Biochemist: The target is a DUF6894 domain-containing protein from Methylobacterium: MPRYHFHIIDGRTLLDPEGVELPDAAGARDEALRLVGEILRDPVQSVAFGSRWRLEATDSAGNLLLGLDLSLPVAAPAGG

The starting nanobody, numbered sequentially along its chain, is: QVQLQESGGGLVQAGGSLRLSCAAAGRTSSIIANGWFRQAPGKEREFVGTMNWGGDRTYYADSVKGRFIISRDNAKNTVYLQMNSLKPEDTAVYYCAAVARSSESSRFDRYWGQGTQVTVSS

This is the structural model for those sequences.
């Protein structure tokens, strides 16, 4: 199966170097949405990325398949 | 893949302070955030606070805000919970948590320590 990578950008890039094998690009788009949802439901994960961040799903060649920009209406905690 | 070890728990009088430590080992470079949770007898585990990998974002439960401070020592892969102005209702087993990028998917796995008992006497 093809390999896809899910990078997160919040002023800095959290690369997904290992990626995951998924059937096709539609499967990669579904996984991107699932990942975003899981992050938003978990306060430990959501603190990692703050109030503004972006998820980019790419194939193994680096081609962008999906970009999701997140802007959260609930303010992130004040910086440390 | 990530192992967490808490330490620093104990008995302390109300109004006192205590610092918990959480040492991380294993695939620590995959950690994106750390958290603290606690569980009092007969209650569900509850969120205490969390810090991102960079240390510049924190979030605390209302019950501990202003009294508890999370900090990190990057060189030691260790996260701390400084607990000040302790109250009897803070009595619980405290658990360190870490969230790390999974090696089997692009999701995140959560890891827990064994817990450390904090008892606040009145």
């Amino acid at each position: 199966m093809p390999r896809y990578h899910f990078h997160i950008i919040d002023g800095r890039t959290l690369l997904d170097p290992e990626g995951v094998e998924l059937p096709d690009a539609a499967g990669a788009r579904d996984e991107a949405l699932r990942l975003v949802g899981e992050i938003l439901r978990d306060p430990v994960q959501s603190v990692a990325f703050g109030s503004r961040w972006r998820l980019e799903a790419t194939d193994s060649a680096g081609n962008l398949l999906l970009g999701l920009d997140l802007s959260l209406p609930v303010a992130a905690p004040a910086g440390g | 893949q990530v192992q967490l070890q808490e330490s620093g728990g104990g008995l302390v009088q109300a109004g006192g302070s205590l610092r918990l430590s959480c040492a991380a080992a294993g695939r620590t470079s995959s950690i994106i955030a750390n958290g603290w949770f606690r569980q009092a007898p007969g209650k569900e585990r509850e969120f205490v606070g969390t810090m991102n990998w960079g240390g510049d974002r924190t979030y605390y439960a209302d019950s501990v805000k202003g009294r508890f401070i999370i900090s990190r020592d990057n060189a030691k892969n260790t996260v701390y919970l400084q607990m000040n102005s302790l109250k009897p209702e803070d009595t619980a087993v405290y658990y360190c948590a870490a969230v790390a990028r999974s090696s089997e998917s692009s999701r995140f796995d959560r890891y827990w320590g064994q817990g450390t008992q904090v008892t606040v006497s009145s």

Structural biologist: Every structure, gain, loss and tie we discuss is computed rather than measured.

Biochemist: What happens in the first step, Ala33Tyr in the binder's CDR1?

Structural biologist: Ala33 rests against the target's Val44. The substitution underperforms in silico, so the starting design remains the parent sequence, the best so far. No reliable pose emerges, but the ring may be too large for this spot.

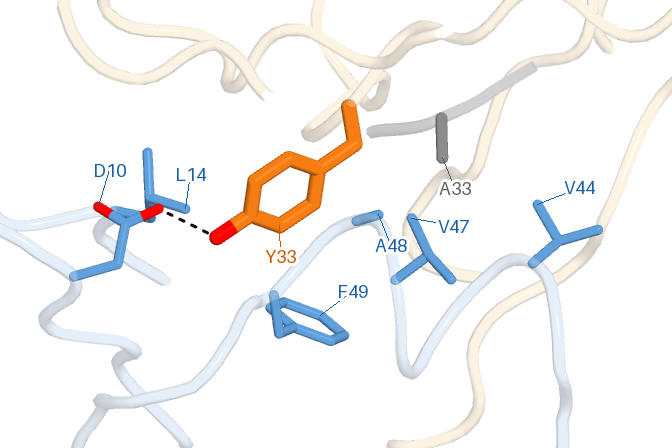
Ala33Tyr is shown with the old side chain in gray, the new one in orange, and target residues including Val44 and Ala48 in blue. Throughout, dashed lines are the polar contacts of just the one model drawn; only those that persist from model to model count as bonds in the text.

Biochemist: And Gly54Ala, in CDR2?

Structural biologist: Gly54 only grazes the target's Arg12. The substitution is predicted to be harmless but brings no gain, and is not kept. Alanine makes the same faint contact, so its methyl group probably adds little.

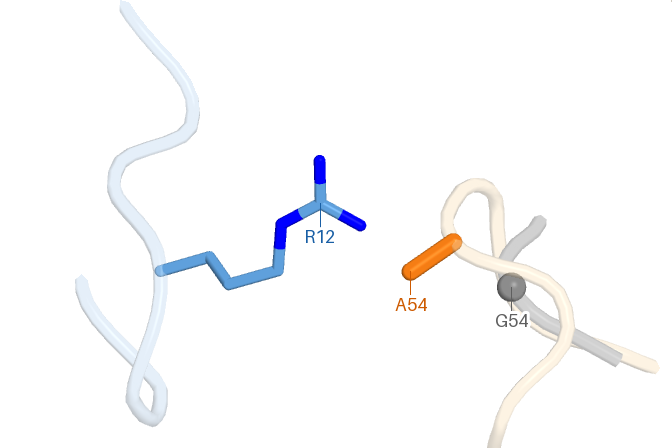
Gly54Ala is shown beside target Arg12.

Biochemist: What about Arg101Leu, in CDR3?

Structural biologist: Arg101 forms a salt bridge with target Asp16 and a hydrogen bond to the backbone of target Phe6. Leucine is predicted to be harmful and is dropped. Its placement is uncertain, but a hydrocarbon side chain can make neither interaction, which likely explains the loss.

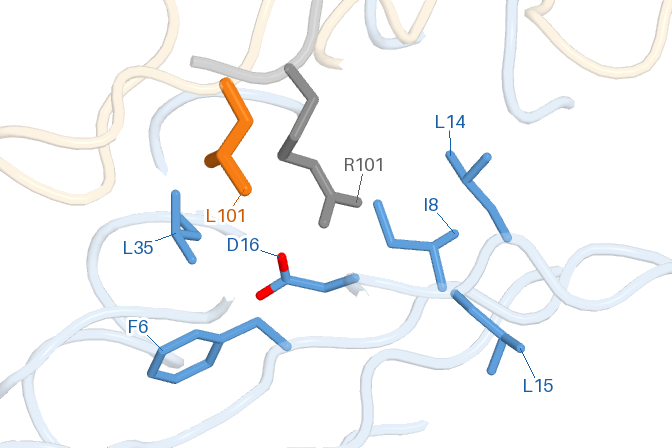
Arg101Leu is shown with target Phe6, Leu14 and Asp16.

Biochemist: How does Arg57Trp/Val99Trp/Arg101Ser fare?

Structural biologist: In CDR2, Arg57 pairs with target Asp10 and hydrogen-bonds to the backbone of target Ala48. In CDR3, Val99 touches the target's Val44 and Gln45, while Arg101 holds its Phe6 and Asp16. The trio underperforms badly in silico and is discarded, with no dependable pose. Lost polar contacts and added bulk could both matter, and no single substitution can be blamed.

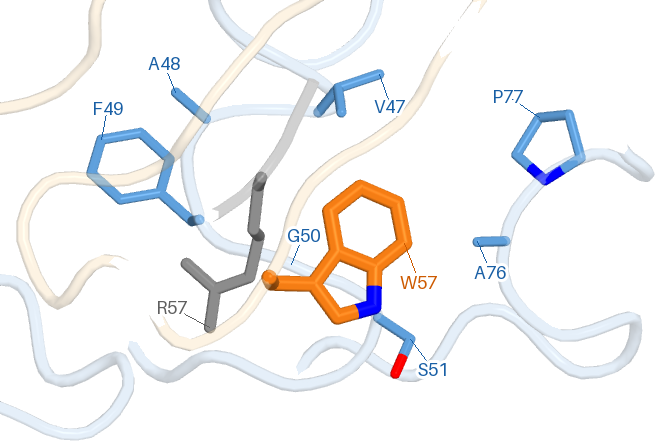
Arg57Trp is shown with target Ala48, Gly50 and Pro77.

Biochemist: What does Ser106Lys do?

Structural biologist: This CDR3 serine touches target Phe6 and hydrogen-bonds to target Asp16. Lysine underperforms in silico, so the parent sequence stays. The complex is not modelled with confidence, though a long, positive side chain may fit poorly near the target's Arg34.

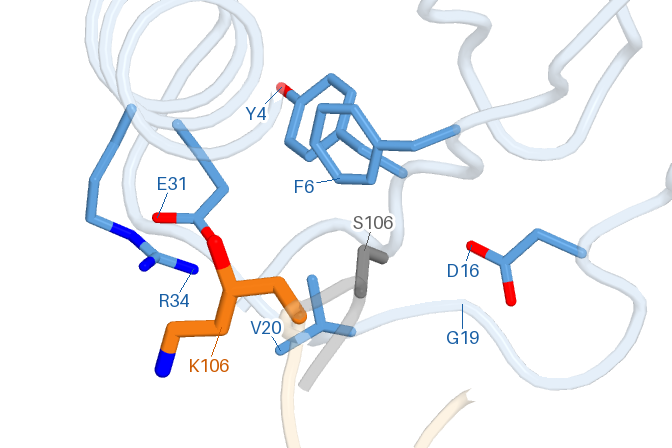
Ser106Lys is shown with target Phe6, Asp16, Glu31 and Arg34.

Biochemist: And Asn52Trp?

Structural biologist: Asn52, in CDR2, lies against the target's Val47 and Ala48. Tryptophan is predicted to be very harmful and is left behind. Without a trustworthy pose, I can only suggest that it crowds a closely fitting surface.

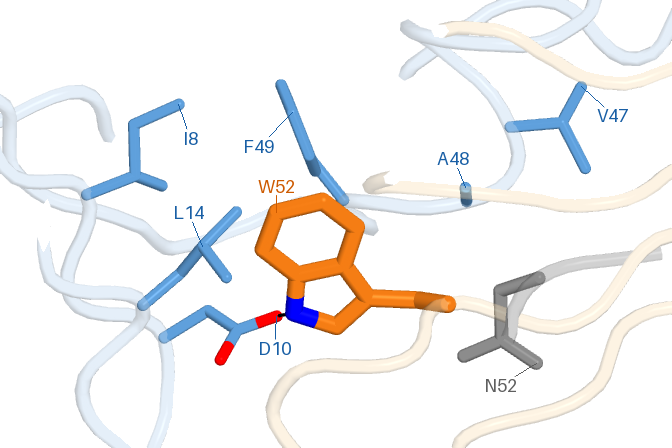
Asn52Trp is shown with target Val47, Ala48 and Phe49.

Biochemist: What about Ser106Pro?

Structural biologist: This again replaces the serine contacting target Phe6 and Asp16. It ties with the parent sequence in silico and is not adopted at this step. Proline meets the target's Phe6, Val20 and Glu31, while binder Arg101 loses its packing against target Asp16. The new packing may offset those losses, and serine's hydrogen bond appears dispensable.

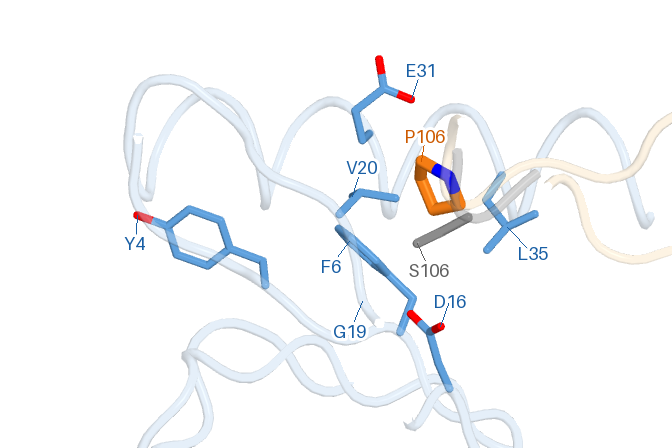
Ser106Pro is shown with target Phe6, Val20 and Glu31.

Biochemist: How does Gly35Leu/Gly54Ala/Ser106Pro compare?

Structural biologist: Gly35, in CDR1, hardly reaches target Val44, Gly54 brushes target Arg12, and Ser106 contacts target Phe6 and Asp16. The combination outperforms in silico and becomes the parent sequence. The binder's new Leu35 covers target Val44 and Ala48, Ala54 stays peripheral, and Pro106 meets target Phe6, Val20 and Glu31. The pose moves, taking binder Ala33 from target Val44 to Ala48, and framework Phe47 from target Pro43 to Val47. Leucine plausibly fills a hydrophobic gap, although this step alone cannot assign credit.

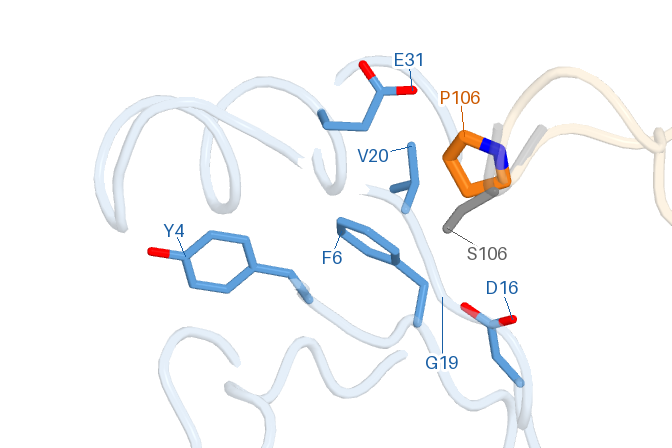
Ser106Pro, one of the three substitutions, is shown with target Phe6, Asp16, Val20 and Glu31.

Biochemist: What does Arg101Asn do in that background?

Structural biologist: Arg101 still bonds to the backbone of target Phe6 and leans on target Asp16. Asparagine underperforms by a wide margin in silico, so arginine stays. No convincing pose results. Asparagine is polar but probably too short, and like leucine it lacks arginine's charged tip.

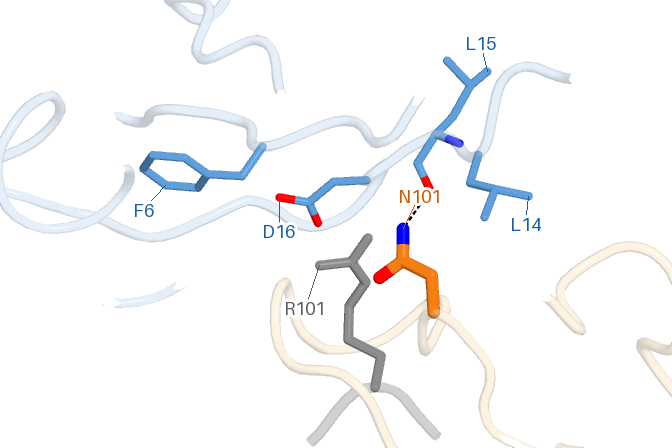
Arg101Asn is shown with target Phe6, Leu14, Leu15 and Asp16.

Biochemist: And Leu35Gly in the binder?

Structural biologist: That leucine sits against target Val44 and Ala48. Removing it is predicted to be harmful, so it is retained. Glycine scarcely reaches Val44, and the binder shifts back toward several of its starting contacts. Because binder Ala54 and Pro106 remain, this isolates a contribution from leucine, most likely hydrophobic packing.

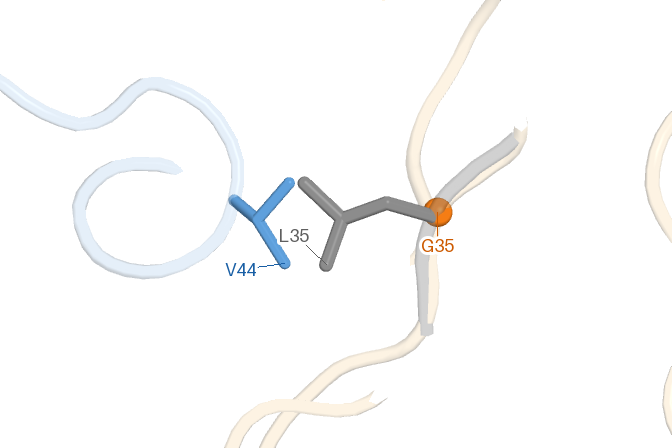
Leu35Gly is shown beside target Val44, with the old binder laid onto the new pose.

Biochemist: What happens with Thr50Phe, in CDR2?

Structural biologist: In the parent sequence, Thr50 only skims the target's Val47 and Ala48. Phenylalanine is predicted to be helpful and is carried forward. Its ring presses on target Val44 and Val47, and the pose adjusts so that binder Ile32 and Asn52 meet target Ala48, while binder Ala33 leaves it. A larger nonpolar side chain seems to suit these two helical valines.

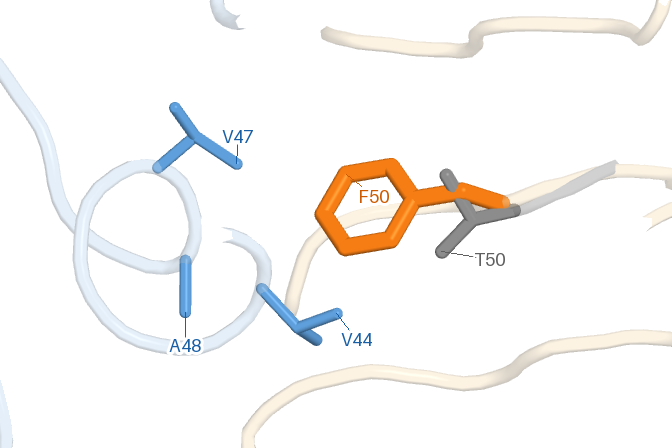
Thr50Phe is shown with target Val44, Val47 and Ala48, with the old binder laid onto the new pose.

Biochemist: How about Ala33Tyr/Trp53Ser/Ser105Thr?

Structural biologist: Ala33 now has no consistent partner, Trp53 in CDR2 lies on target Arg12 and Leu14, and Ser105 in CDR3 grazes target Val20 and Glu31. In silico the variant underperforms heavily, and it is dropped. Its pose is unresolved. Losing tryptophan's broad surface could add to the cost of the tyrosine seen earlier, but the effects cannot be separated.

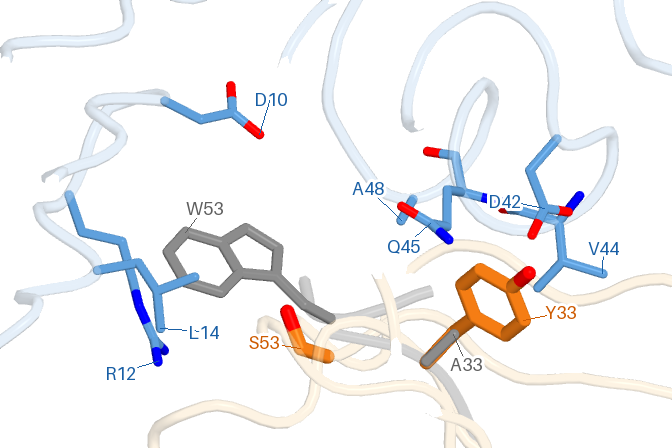
Trp53Ser and Ala33Tyr are laid onto the earlier design's pose near target Arg12, Leu14 and Val44.

Biochemist: And Leu35Phe/Asn52Asp/Phe108Tyr?

Structural biologist: Binder Leu35 touches target Val44, and Asn52 touches target Ala48. Phe108, in CDR3, nestles among the target's Ile8, Leu14, Leu35, Ile39 and Gln45. The set is predicted to be very harmful and is not kept.

Phe35 reaches target Val44, Val47 and Ala48, and Asp52 gains a salt bridge to target Arg12. Tyr108 touches target Ile8 and Phe49 and makes a backbone hydrogen bond with target Gln45, but leaves the target's Leu14, Leu35 and Ile39. Binder Phe50 also loses target Val44. A hydroxyl may be unwelcome in that greasy pocket, although any of the three substitutions could contribute.

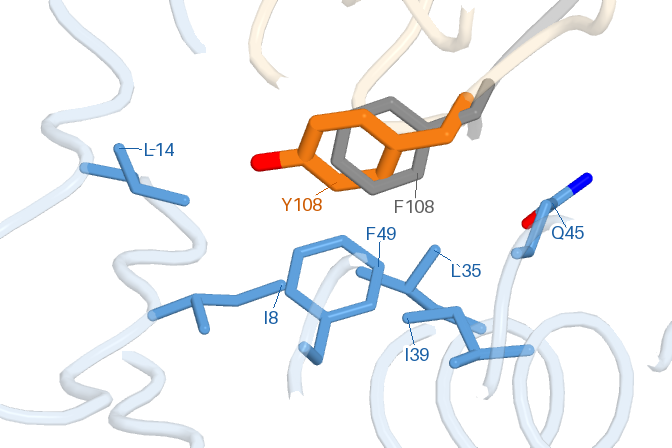
Phe108Tyr is shown with target Ile8, Leu14, Leu35, Ile39, Gln45 and Phe49.

Biochemist: What does Arg27Glu do, in CDR1?

Structural biologist: Arg27 rests against target Glu18. Glutamate outperforms it in silico and joins the parent sequence. This puts two negative charges close together, so the local contact does not explain the gain. Elsewhere, binder Trp53 adds contacts with target Asp10 and Thr13 and a backbone hydrogen bond with target Arg12, while binder Arg107 loses its salt bridge to target Glu31. The benefit may be indirect.

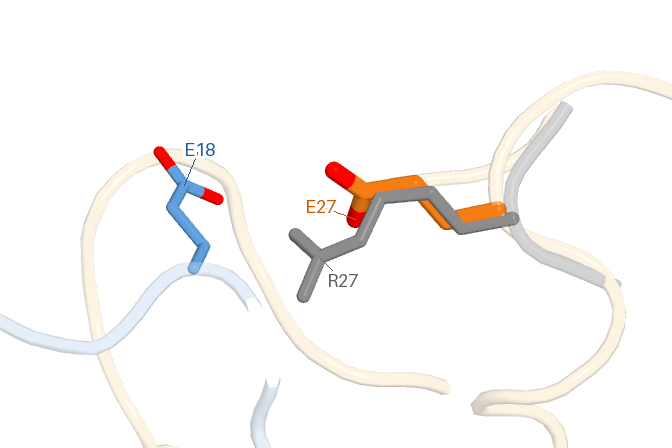
Arg27Glu is shown beside target Glu18.

Biochemist: How does Ala33Tyr/Phe50Thr/Ser105Thr fare?

Structural biologist: Ala33 lightly brushes target Val44 and Ala48, Phe50 covers target Val44 and Val47, and Ser105 has no lasting contact. This combination is predicted to be strongly harmful, leaving the parent sequence unchanged. There is no reliable pose to inspect, but the result fits the earlier single substitutions, which favored alanine at 33 and phenylalanine at 50.

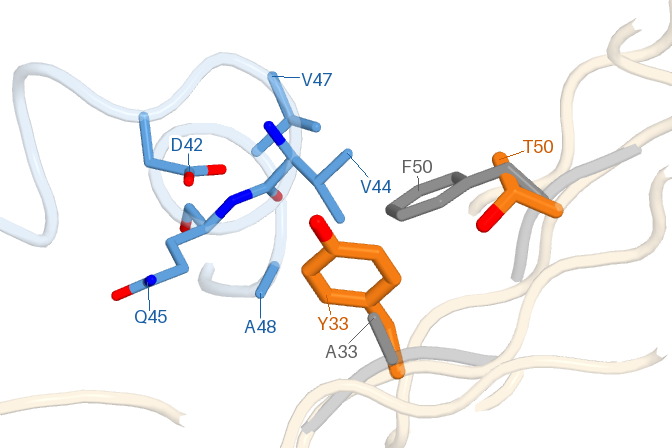
Ala33Tyr and Phe50Thr are laid onto the earlier design's pose near target Val44, Val47 and Ala48.

Biochemist: What about Ile32Gly?

Structural biologist: Ile32, in CDR1, leans on the target's Ala48 and Phe49. Glycine underperforms severely in silico and is rejected. The binder cannot be placed with confidence. Removing the side chain probably sacrifices hydrophobic contact and may loosen the loop.

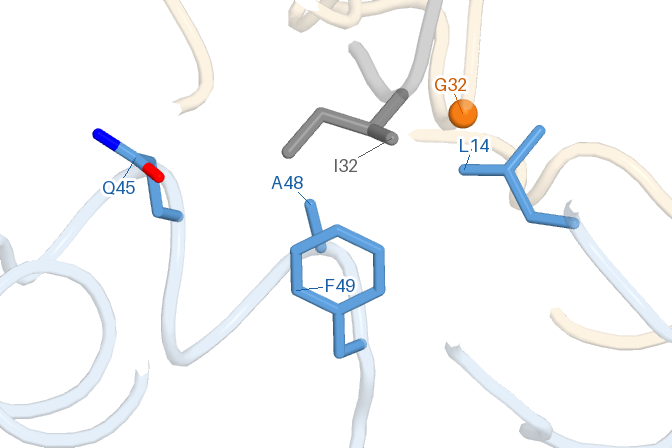
Ile32Gly is shown with target Leu14, Gln45, Ala48 and Phe49.

Biochemist: Which design is best overall?

Structural biologist: The one carrying Arg27Glu/Gly35Leu/Thr50Phe/Gly54Ala/Ser106Pro far outperforms the start in silico and has a confidently predicted interface. Its sequence is: QVQLQESGGGLVQAGGSLRLSCAAAGETSSIIANLWFRQAPGKEREFVGFMNWAGDRTYYADSVKGRFIISRDNAKNTVYLQMNSLKPEDTAVYYCAAVARSSESPRFDRYWGQGTQVTVSS

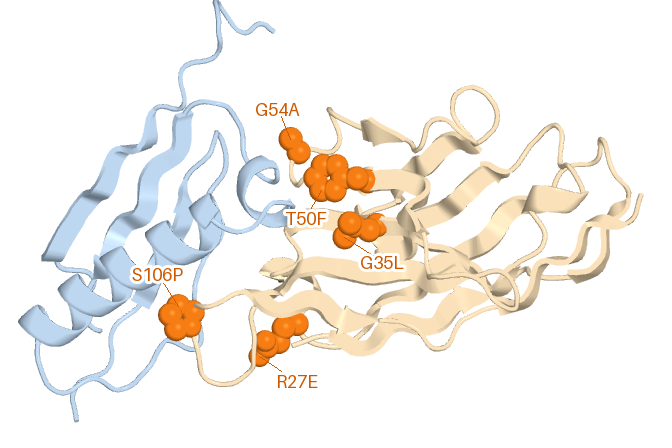
The whole final complex is shown with the target in pale blue, the binder in pale orange, and side chains that differ from the start as orange spheres.

Biochemist: So what does this target want from a binder?

Structural biologist: The predictions favor nonpolar coverage of the target's Val44, Val47, Ala48 and Phe49, supplied by binder Ile32, Leu35 and Phe50. They also favor a long, positive hydrogen-bond donor, binder Arg101, beside target Asp16 and the backbone of target Phe6.

Two binder aromatics look worth keeping: Phe108 in the hydrophobic pocket around target Ile8 and Ile39, and Trp53 across the target loop around Arg12. Both were changed only alongside other residues, so that evidence is weaker. Binder Ala54 and Pro106 are tolerated, and Glu27 is favored for unclear reasons.

On the binder, the predictions argue against tyrosine at 33, tryptophan at 52, lysine at 106, glycine at 32 or 35, and replacing Arg101. Added bulk is favored at 35 and 50, where small residues were falling short of a hydrophobic surface.